Researcher: The target is a putative endonuclease from Fibrobacter: MRFHNYYVYLLTTSDNSVFYTGVTNDLVRRIVEHKVHLNKGFTDKYNITKLVYYELFHNVDEAIKREKQLKRYPRTWKAHLIASMNAEWNDLSESIGVTKKIIESARNGIGVPGTSPGRQC

The starting binder is a nanobody: QVQLQESGGGLVQAGGSLRLSCTTSGFTSSIQIMSWFRQAPGEEREFVGAIYWKNGKTDYADSVKGRFTISRDNAKNTFYLQMNSLKTEDTAVYYCAALVPSVRRPGRLEDYWGQGTQVTVSS

Predicted structure:
């Protein structure tokens, strides 16, 4: 059976000082991309790579609506959301399957996308 | 279902004070954070401040720190925004908002909003 999975997620810096809200259909690949700085932009500039929160959706319109909603949340509300799921503010990347091995493979794969889900297996 | 209603807006001269109220109804015992936002014409909605419902901890935007105070009435389902030393740039529609547990998505939080009250600060 094929699932349509969409994730709305929050990233932060190692000191929890700056937040980024995103939406993706492939959370593992997207987090690897953030951690190896494949995409130039806000998260690359501020080294925002720590995954602290996410929500799963099976409907893309709901995921997009939620992502816009979370983007408007103030720091106080984002911090409260994170604490409700992840009280210790741990990097959740390993728990979703983003291992050190996968990150290292992505960094060492010069000219080859190391973030492809097929390469994780 | 949480319902929020703001009141107390109006016209005030710069340097003056105004107190806004937000009356809550419905499943108010589940509210976790109450907040004030504002939106000036042609601008995006801006965070003003928040209060944690259970412990009374507050947080404020830098632009209003020292001038605005959020409080609650222990005997009523009401929280307040006391605005002192008002400036013309404080002119906006002010909204109260609540962050509460989602009924539809257990373990998640969702927000509810009032309709807004106009504050106009004249020079």
């Amino acid at each position: 059976m094929r699932f349509h999975n969409y994730y709305v997620y929050l990233l932060t810096t190692s000191d929890n000082s700056v937040f980024y809200t995103g939406v993706t259909n492939d959370l593992v690949r997207r987090i690897v991309e953030h951690k190896v700085h494949l995409n130039k932009g806000f998260t690359d500039k501020y080294n925002i790579t720590k995954l602290v929160y996410y929500e799963l959706f099976h409907n893309v319109d709901e995921a997009i609506k939620r992502e816009k909603q979370l983007k408007r949340y103030p720091r106080t509300w984002k911090a409260h959301l994170i604490a409700s799921m992840n009280a210790e503010w741990n990097d959740l990347s390993e728990s979703i399957g983003v291992t050190k091995k996968i990150i290292e493979s992505a960094r060492n794969g010069i000219g080859v996308p190391g973030t492809s889900p097929g390469r994780q297996c | 279902q949480v319902q929020l209603q703001e009141s107390g807006g109006g016209l005030v001269q710069a340097g003056g004070s105004l107190r806004l109220s937000c009356t809550t109804s419905g499943f108010t015992s589940s509210i976790q954070i109450m907040s004030w936002f504002r939106q000036a014409p042609g601008e995006e909605r801006e965070f003003v401040g928040a209060i944690y419902w259970k412990n009374g901890k507050t947080d404020y935007a830098d632009s209003v720190k020292g001038r605005f105070t959020i409080s609650r009435d222990n005997a009523k389902n009401t929280f307040y925004l006391q605005m002192n030393s008002l400036k013309t740039e404080d002119t906006a529609v002010y909204y109260c908002a609540a962050l509460v547990p989602s009924v539809r998505r257990p373990g998640r939080l969702e927000d509810y909003w009032g309709q807004g009250t106009q504050v106009t600060v004249s020079s």

Where do they meet?

Modeller: The site spans the target's helical residues E62, R66, Q69, T76, W77, H80 and L81, loop residues Y73 and P74, and a strand carrying E55, L56 and F57. Numbering runs sequentially along each chain, with no antibody scheme. The structures are computed rather than measured, so every effect on binding is a prediction.

Researcher: What happens with A97->W, R105->Q, G107->R and R108->K in the binder's CDR3?

Modeller: A97 rests against target W77, and G107 has no steady contact. R105 and R108 both meet target E55, R105 through a salt bridge. The set is predicted to diminish binding sharply. No reliable pose emerges, perhaps because tryptophan overfills the alanine's space.

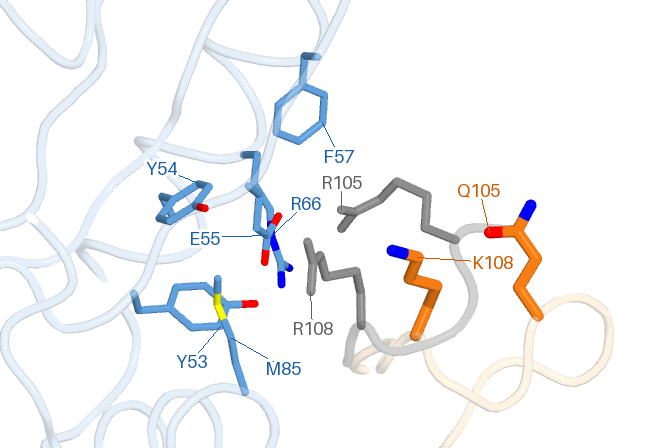
R108->K and R105->Q overlaid on the earlier pose near target E55, F57 and R66, with old side chains gray, new ones orange and target residues blue. In every panel, a dashed line is a polar contact in that particular model; some don't hold up in repeat predictions, and the text doesn't count them.

Researcher: And Y52->L in CDR2, with R105->Y and D111->E?

Modeller: Y52 contacts target T76 and H80. R105 pairs with target E55 but lies near R66, and D111 hydrogen-bonds to target Q69 and Y73. This design is predicted to boost binding and becomes the baseline for further mutations. Y105 packs against target F57 and hydrogen-bonds to E62, while binder R108 gains contacts with target F57 and the L56 backbone. L52 only grazes target T76, and E111 loses target Q69, so the benefit may come from position 105, including relief of charge repulsion.

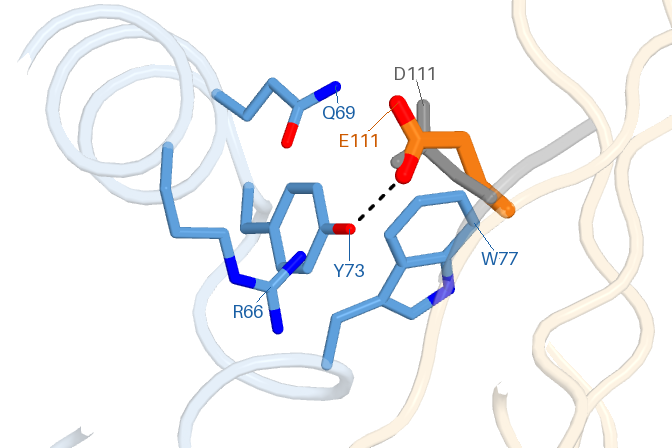
D111->E beside target Q69, Y73 and W77.

Researcher: What about Q32->S and S35->I in CDR1, plus R108->A and E111->Q?

Modeller: The old residues hydrogen-bond to target H80, W77, the L56 backbone and Y73, respectively. Predicted binding is greatly diminished, with no dependable placement. Disturbing so much polar pairing together may be responsible.

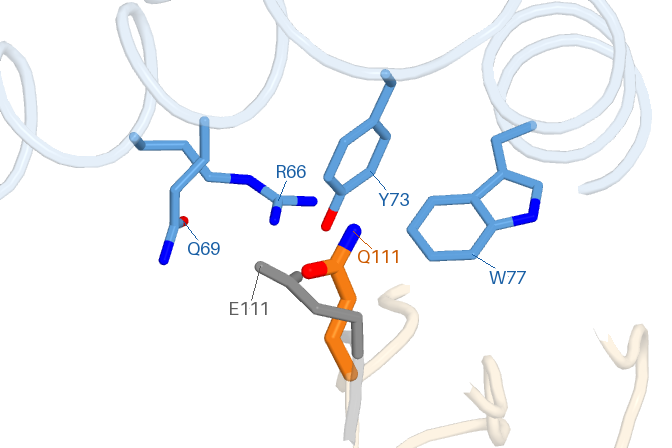
E111->Q on the earlier pose, near target Q69 and Y73.

Researcher: How do L99->I and E111->I fare?

Modeller: Both old side chains lie against target Y73 and W77, and E111 hydrogen-bonds to that tyrosine. The pair is predicted to diminish binding severely. The pose is uncertain, but isoleucine's side chain cannot hydrogen-bond, and its early branching may fit these rings poorly.

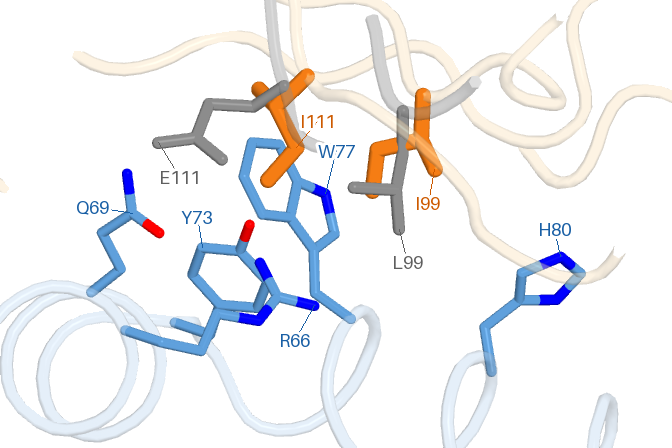
E111->I and L99->I on the earlier pose, by target Y73 and W77.

Researcher: Consider Q32->N, A97->I and R108->N.

Modeller: Q32 hydrogen-bonds to target H80, A97 touches target W77, and R108 lies along the target strand. Together, the mutations are expected to diminish binding steeply. With no trustworthy pose, crowding at 97 and lost reach elsewhere are only possibilities.

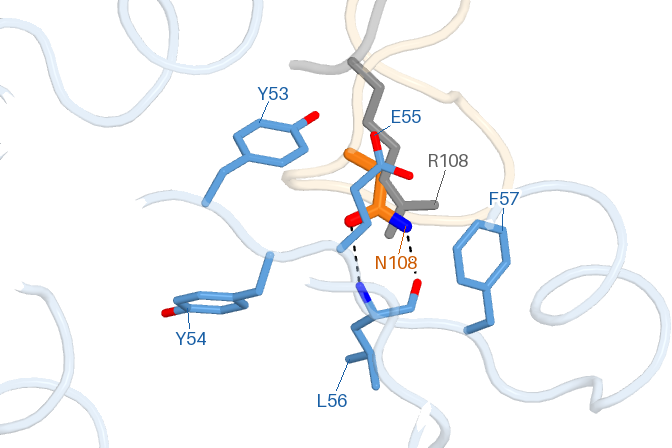
R108->N beside target E55, L56 and F57.

Researcher: What do R108->Y and E111->D do?

Modeller: R108 contacts target E55, F57 and the L56 backbone, while E111 hydrogen-bonds to target Y73. They are predicted to boost binding, and both enter the baseline. Y108 keeps the strand contacts. The restored D111 regains its hydrogen bond to target Q69 and adds a backbone one with Y73. Aspartate's shorter reach seems to suit this spot, though the tyrosine may also contribute.

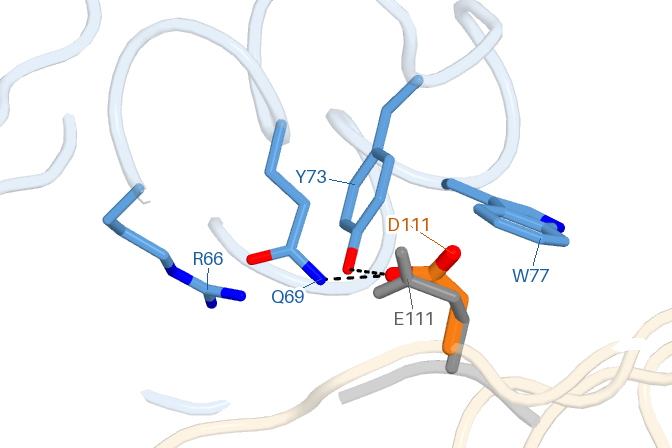
E111->D among target Q69, Y73 and W77.

Researcher: And S35->I, D59->F, L99->W and Y108->L?

Modeller: S35 and D59 hydrogen-bond to target W77 and T76, respectively. L99 meets target Y73 and W77, and Y108 covers the strand. Binding is predicted to diminish drastically, leaving no clear arrangement. Lost hydrogen bonds and added bulk could both matter.

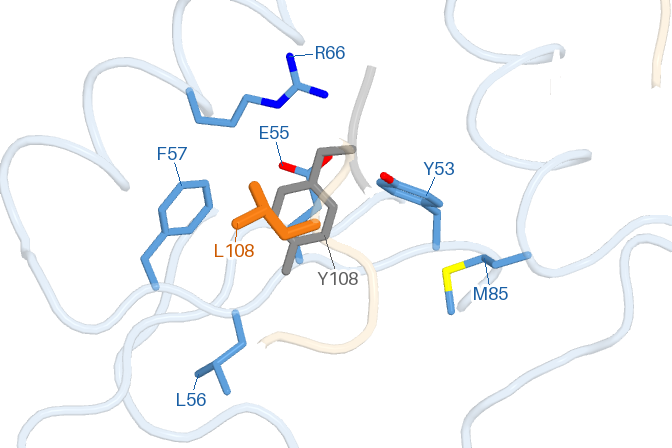
Y108->L near target E55, L56 and F57.

Researcher: What comes of Q32->T, Y105->F and Y108->Q?

Modeller: Q32 engages target H80, Y105 meets target F57 and E62, and Y108 also contacts that phenylalanine. This combination is predicted to diminish binding greatly. Its geometry is unresolved, but removing the hydroxyl at 105 and the ring at 108 may loosen CDR3's hold.

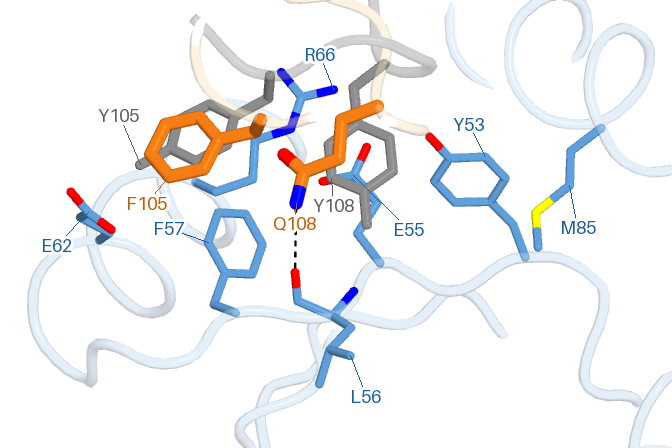
Y108->Q and Y105->F near target E55, F57 and E62.

Researcher: Suppose the mutations are M34->V, L52->Y, L109->H and E110->D.

Modeller: M34 has no steady contact, and L52 skims target T76. L109 touches target L81 and makes a backbone hydrogen bond with R66, while E110 brushes target R66, Q69 and Y73. Predicted binding gets a boost, making this the baseline. Y52 packs against target T76, H109 adds target H80, and D110 hydrogen-bonds to target Q69. Binder L99 now also reaches target H80 and L81, although D111 loses its backbone bond to target Y73. V34 stays out of contact. Fuller coverage of the helical surface plausibly explains the gain.

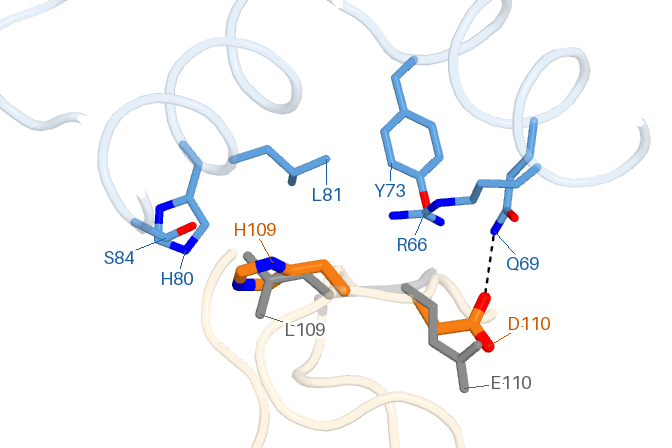
L109->H and E110->D near target Q69, H80 and L81.

Researcher: How about S35->R, Y52->F, D59->E and R104->W?

Modeller: S35 bonds to target W77, Y52 and D59 meet target T76, and R104 forms a salt bridge with target E62. These changes are predicted to diminish binding heavily. No convincing complex appears, possibly because the bridge is gone and arginine crowds the serine's position.

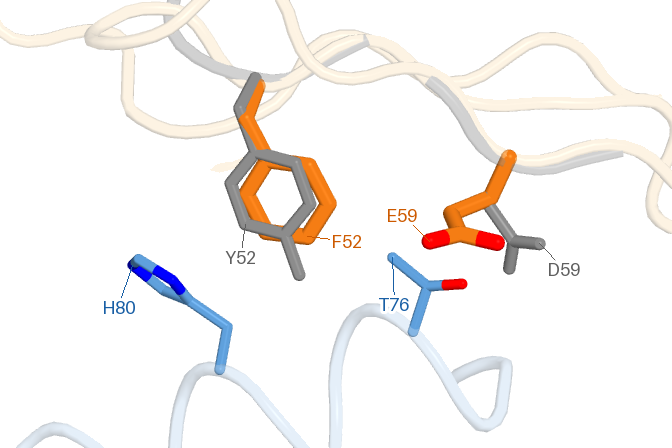
Y52->F and D59->E on the earlier pose, by target T76 and H80.

Researcher: And Q32->K with N55->D?

Modeller: Q32 packs against and hydrogen-bonds to target H80, while N55 has no lasting contact. Predicted binding is essentially unchanged, so the baseline stays. K32 keeps the packing without the bond, and D55 makes no steady contact. Binder H109 gains a hydrogen bond to target H80, which may compensate.

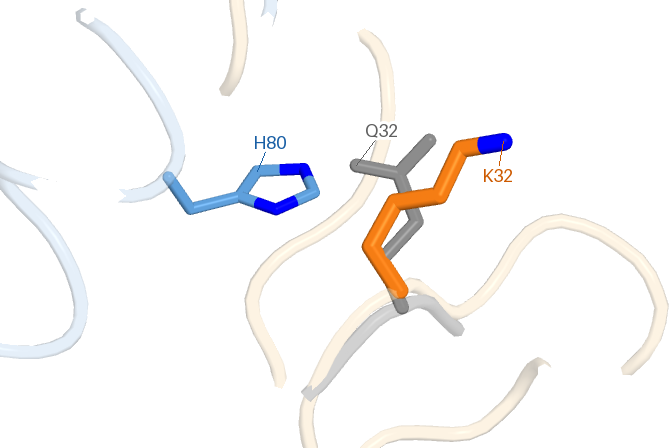
Q32->K beside target H80.

Researcher: What about Y52->R, D59->R, L99->I and Y105->H?

Modeller: Y52 and D59 contact target T76, L99 sits among target Y73, W77, H80 and L81, and Y105 spans target F57 and E62. The design is predicted to diminish binding sharply and cannot be placed reliably. The new arginines might repel each other, and packing may suffer at 99 and 105.

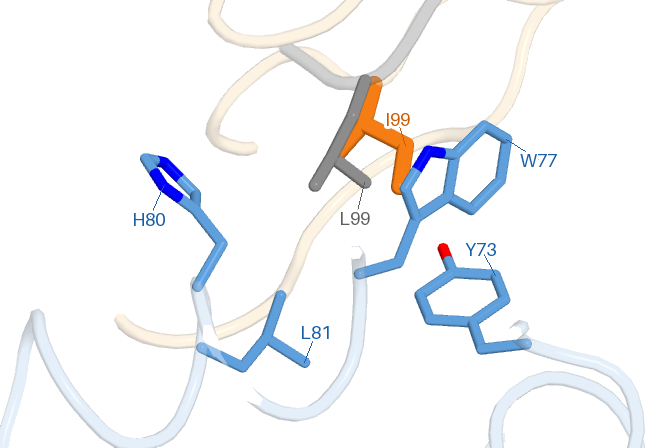
L99->I on the earlier pose, among target Y73, W77, H80 and L81.

Researcher: Take Q32->S, I33->N and Y108->N.

Modeller: Q32 and I33 contact target H80, I33 also meets target W77, and Y108 lies on the strand. Computed binding is greatly diminished, and the pose shifts. S32 loses steady contact, N33 only grazes its partners, and N108 keeps target E55 and L56 but loses F57. Some contacts form elsewhere, but binder S35 loses its hydrogen bond to target W77, and binder F47 and Y52 leave target P74 and T76. Larger nonpolar surfaces at 33 and 108 probably help hold the orientation.

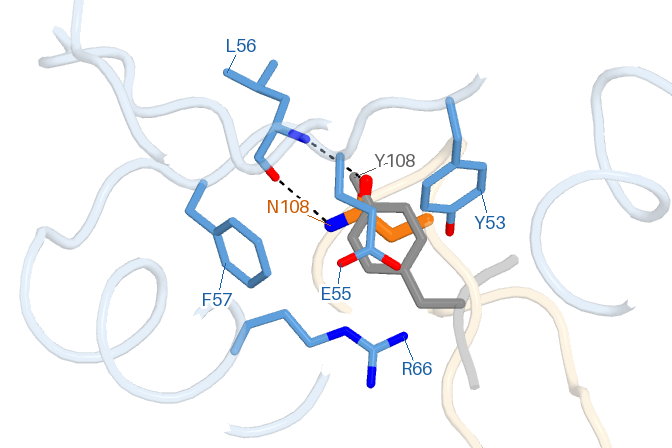
Y108->N beside target E55, L56 and F57.

Researcher: What happens with A98->W and D111->W?

Modeller: A98 lightly touches target W77, and D111 hydrogen-bonds to target Q69 and Y73. The tryptophans are predicted to diminish binding severely. No credible pose results, and excess bulk and the missing carboxylate are likely causes.

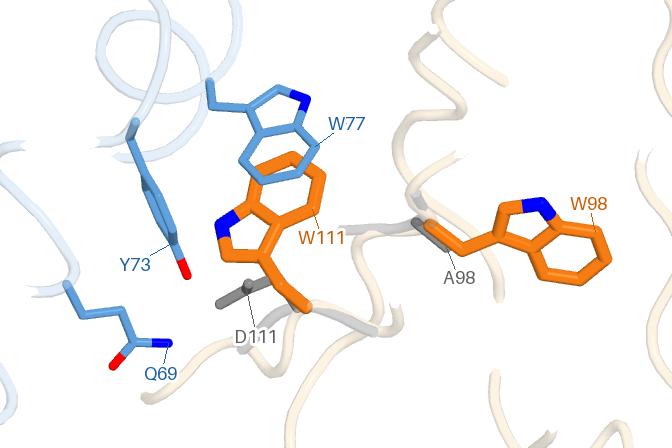
D111->W and A98->W on the earlier pose, by target Q69, Y73 and W77.

Researcher: And Y52->N, A97->V, R104->Y and Y108->W?

Modeller: The old residues meet target T76, W77, E62 and the strand, respectively. Binding is expected to diminish steeply. The contacts are uncertain, though tyrosine cannot replace the salt bridge at 104, which may contribute.

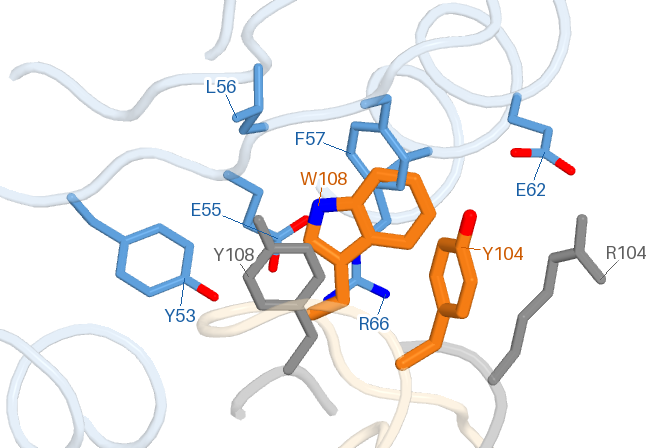
Y108->W and R104->Y on the earlier pose, near target F57 and E62.

Researcher: How do L99->W, Y105->R, H109->L and D110->E fare?

Modeller: L99 and H109 share target H80 and L81, while Y105 and D110 hydrogen-bond to target E62 and Q69, respectively. The prediction is drastically diminished binding, without a settled pose. Tryptophan may be too large, and R105 could revive the repulsion with target R66.

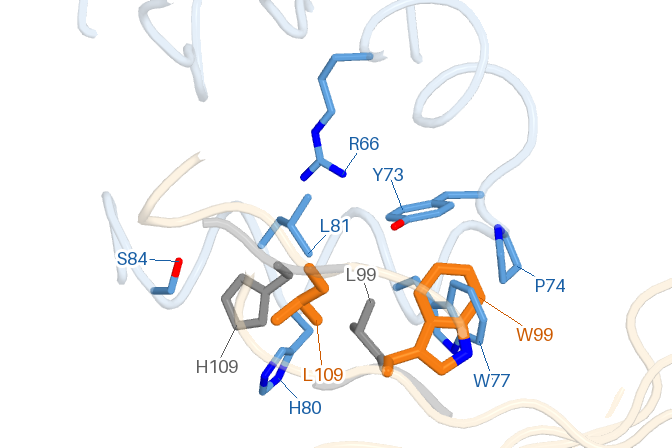
L99->W and H109->L on the earlier pose, near target W77, H80 and L81.

Researcher: Consider A50->N, A97->L, Y108->N and D111->M.

Modeller: A50 skims target T76, A97 abuts target W77, Y108 follows the strand, and D111 bonds to target Q69 and Y73. This set is predicted to diminish binding heavily. Its placement is unclear, but crowding at 97 and lost hydrogen bonds at 111 are plausible reasons.

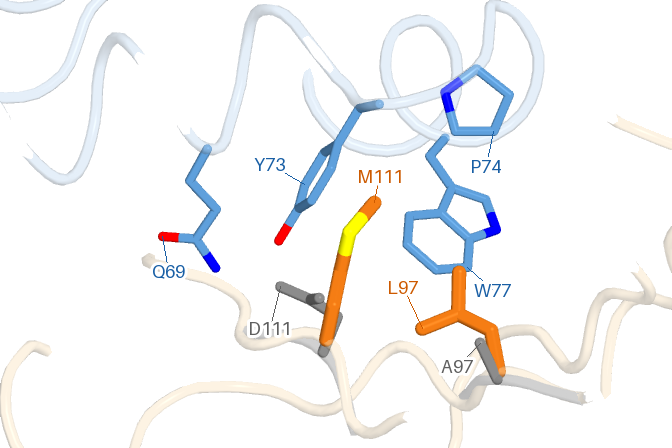
D111->M and A97->L on the earlier pose, by target Q69, Y73 and W77.

Researcher: What about S35->K, A97->E, Y105->F and Y108->W?

Modeller: S35 and A97 touch target W77, and both tyrosines touch target F57. Predicted binding is greatly diminished, and no pose is dependable. Burying longer, charged side chains against the target's tryptophan may be costly.

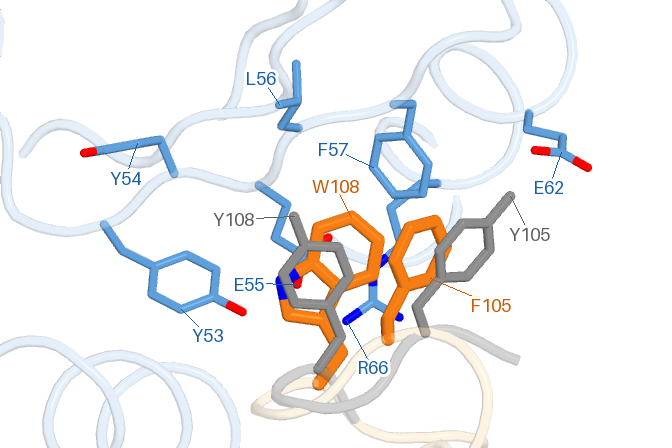
Y108->W and Y105->F on the earlier pose, near target E55, F57 and E62.

Researcher: Which design is best overall?

Modeller: The one carrying M34->V, R105->Y, R108->Y, L109->H and E110->D: QVQLQESGGGLVQAGGSLRLSCTTSGFTSSIQIVSWFRQAPGEEREFVGAIYWKNGKTDYADSVKGRFTISRDNAKNTFYLQMNSLKTEDTAVYYCAALVPSVRYPGYHDDYWGQGTQVTVSS

Binder Y52 and D111 are back as they began. Together, the mutations are predicted to boost binding greatly over the start, and the interface is modelled with confidence.

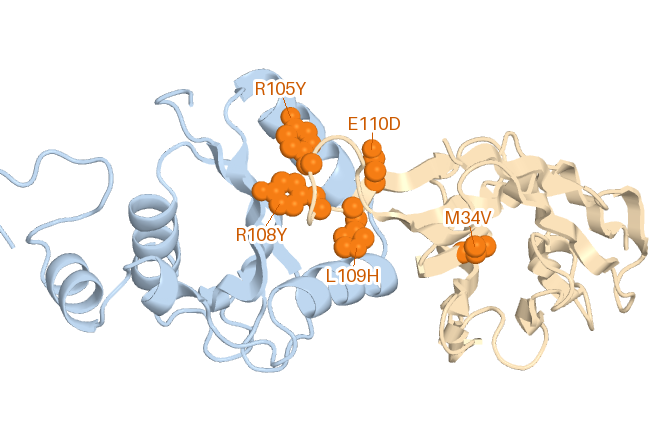
The final complex, with the target pale blue, the binder pale orange and side chains that differ from the start as orange spheres.

Researcher: So what does this target want from a binder?

Modeller: The predictions favor enclosing target W77 with small binder residues, S35 and A97, and hydrophobic ones, I33, F37, L99 and W113. They favor tyrosines at binder 105 and 108 against target F57, arginine at 104 opposite target E62, and short aspartates at 110 and 111 by target Q69 and Y73. Binder H109 covers target H80 and L81, F47 meets target P74, and Y52 and D59 hold target T76. Binder position 32 appears to tolerate lysine.

They disfavor bulk or charge at binder 35 and 97, replacing the leucine at 99, and removing the acid at 111. Because the mutations all come in groups, these preferences for individual positions remain inferences.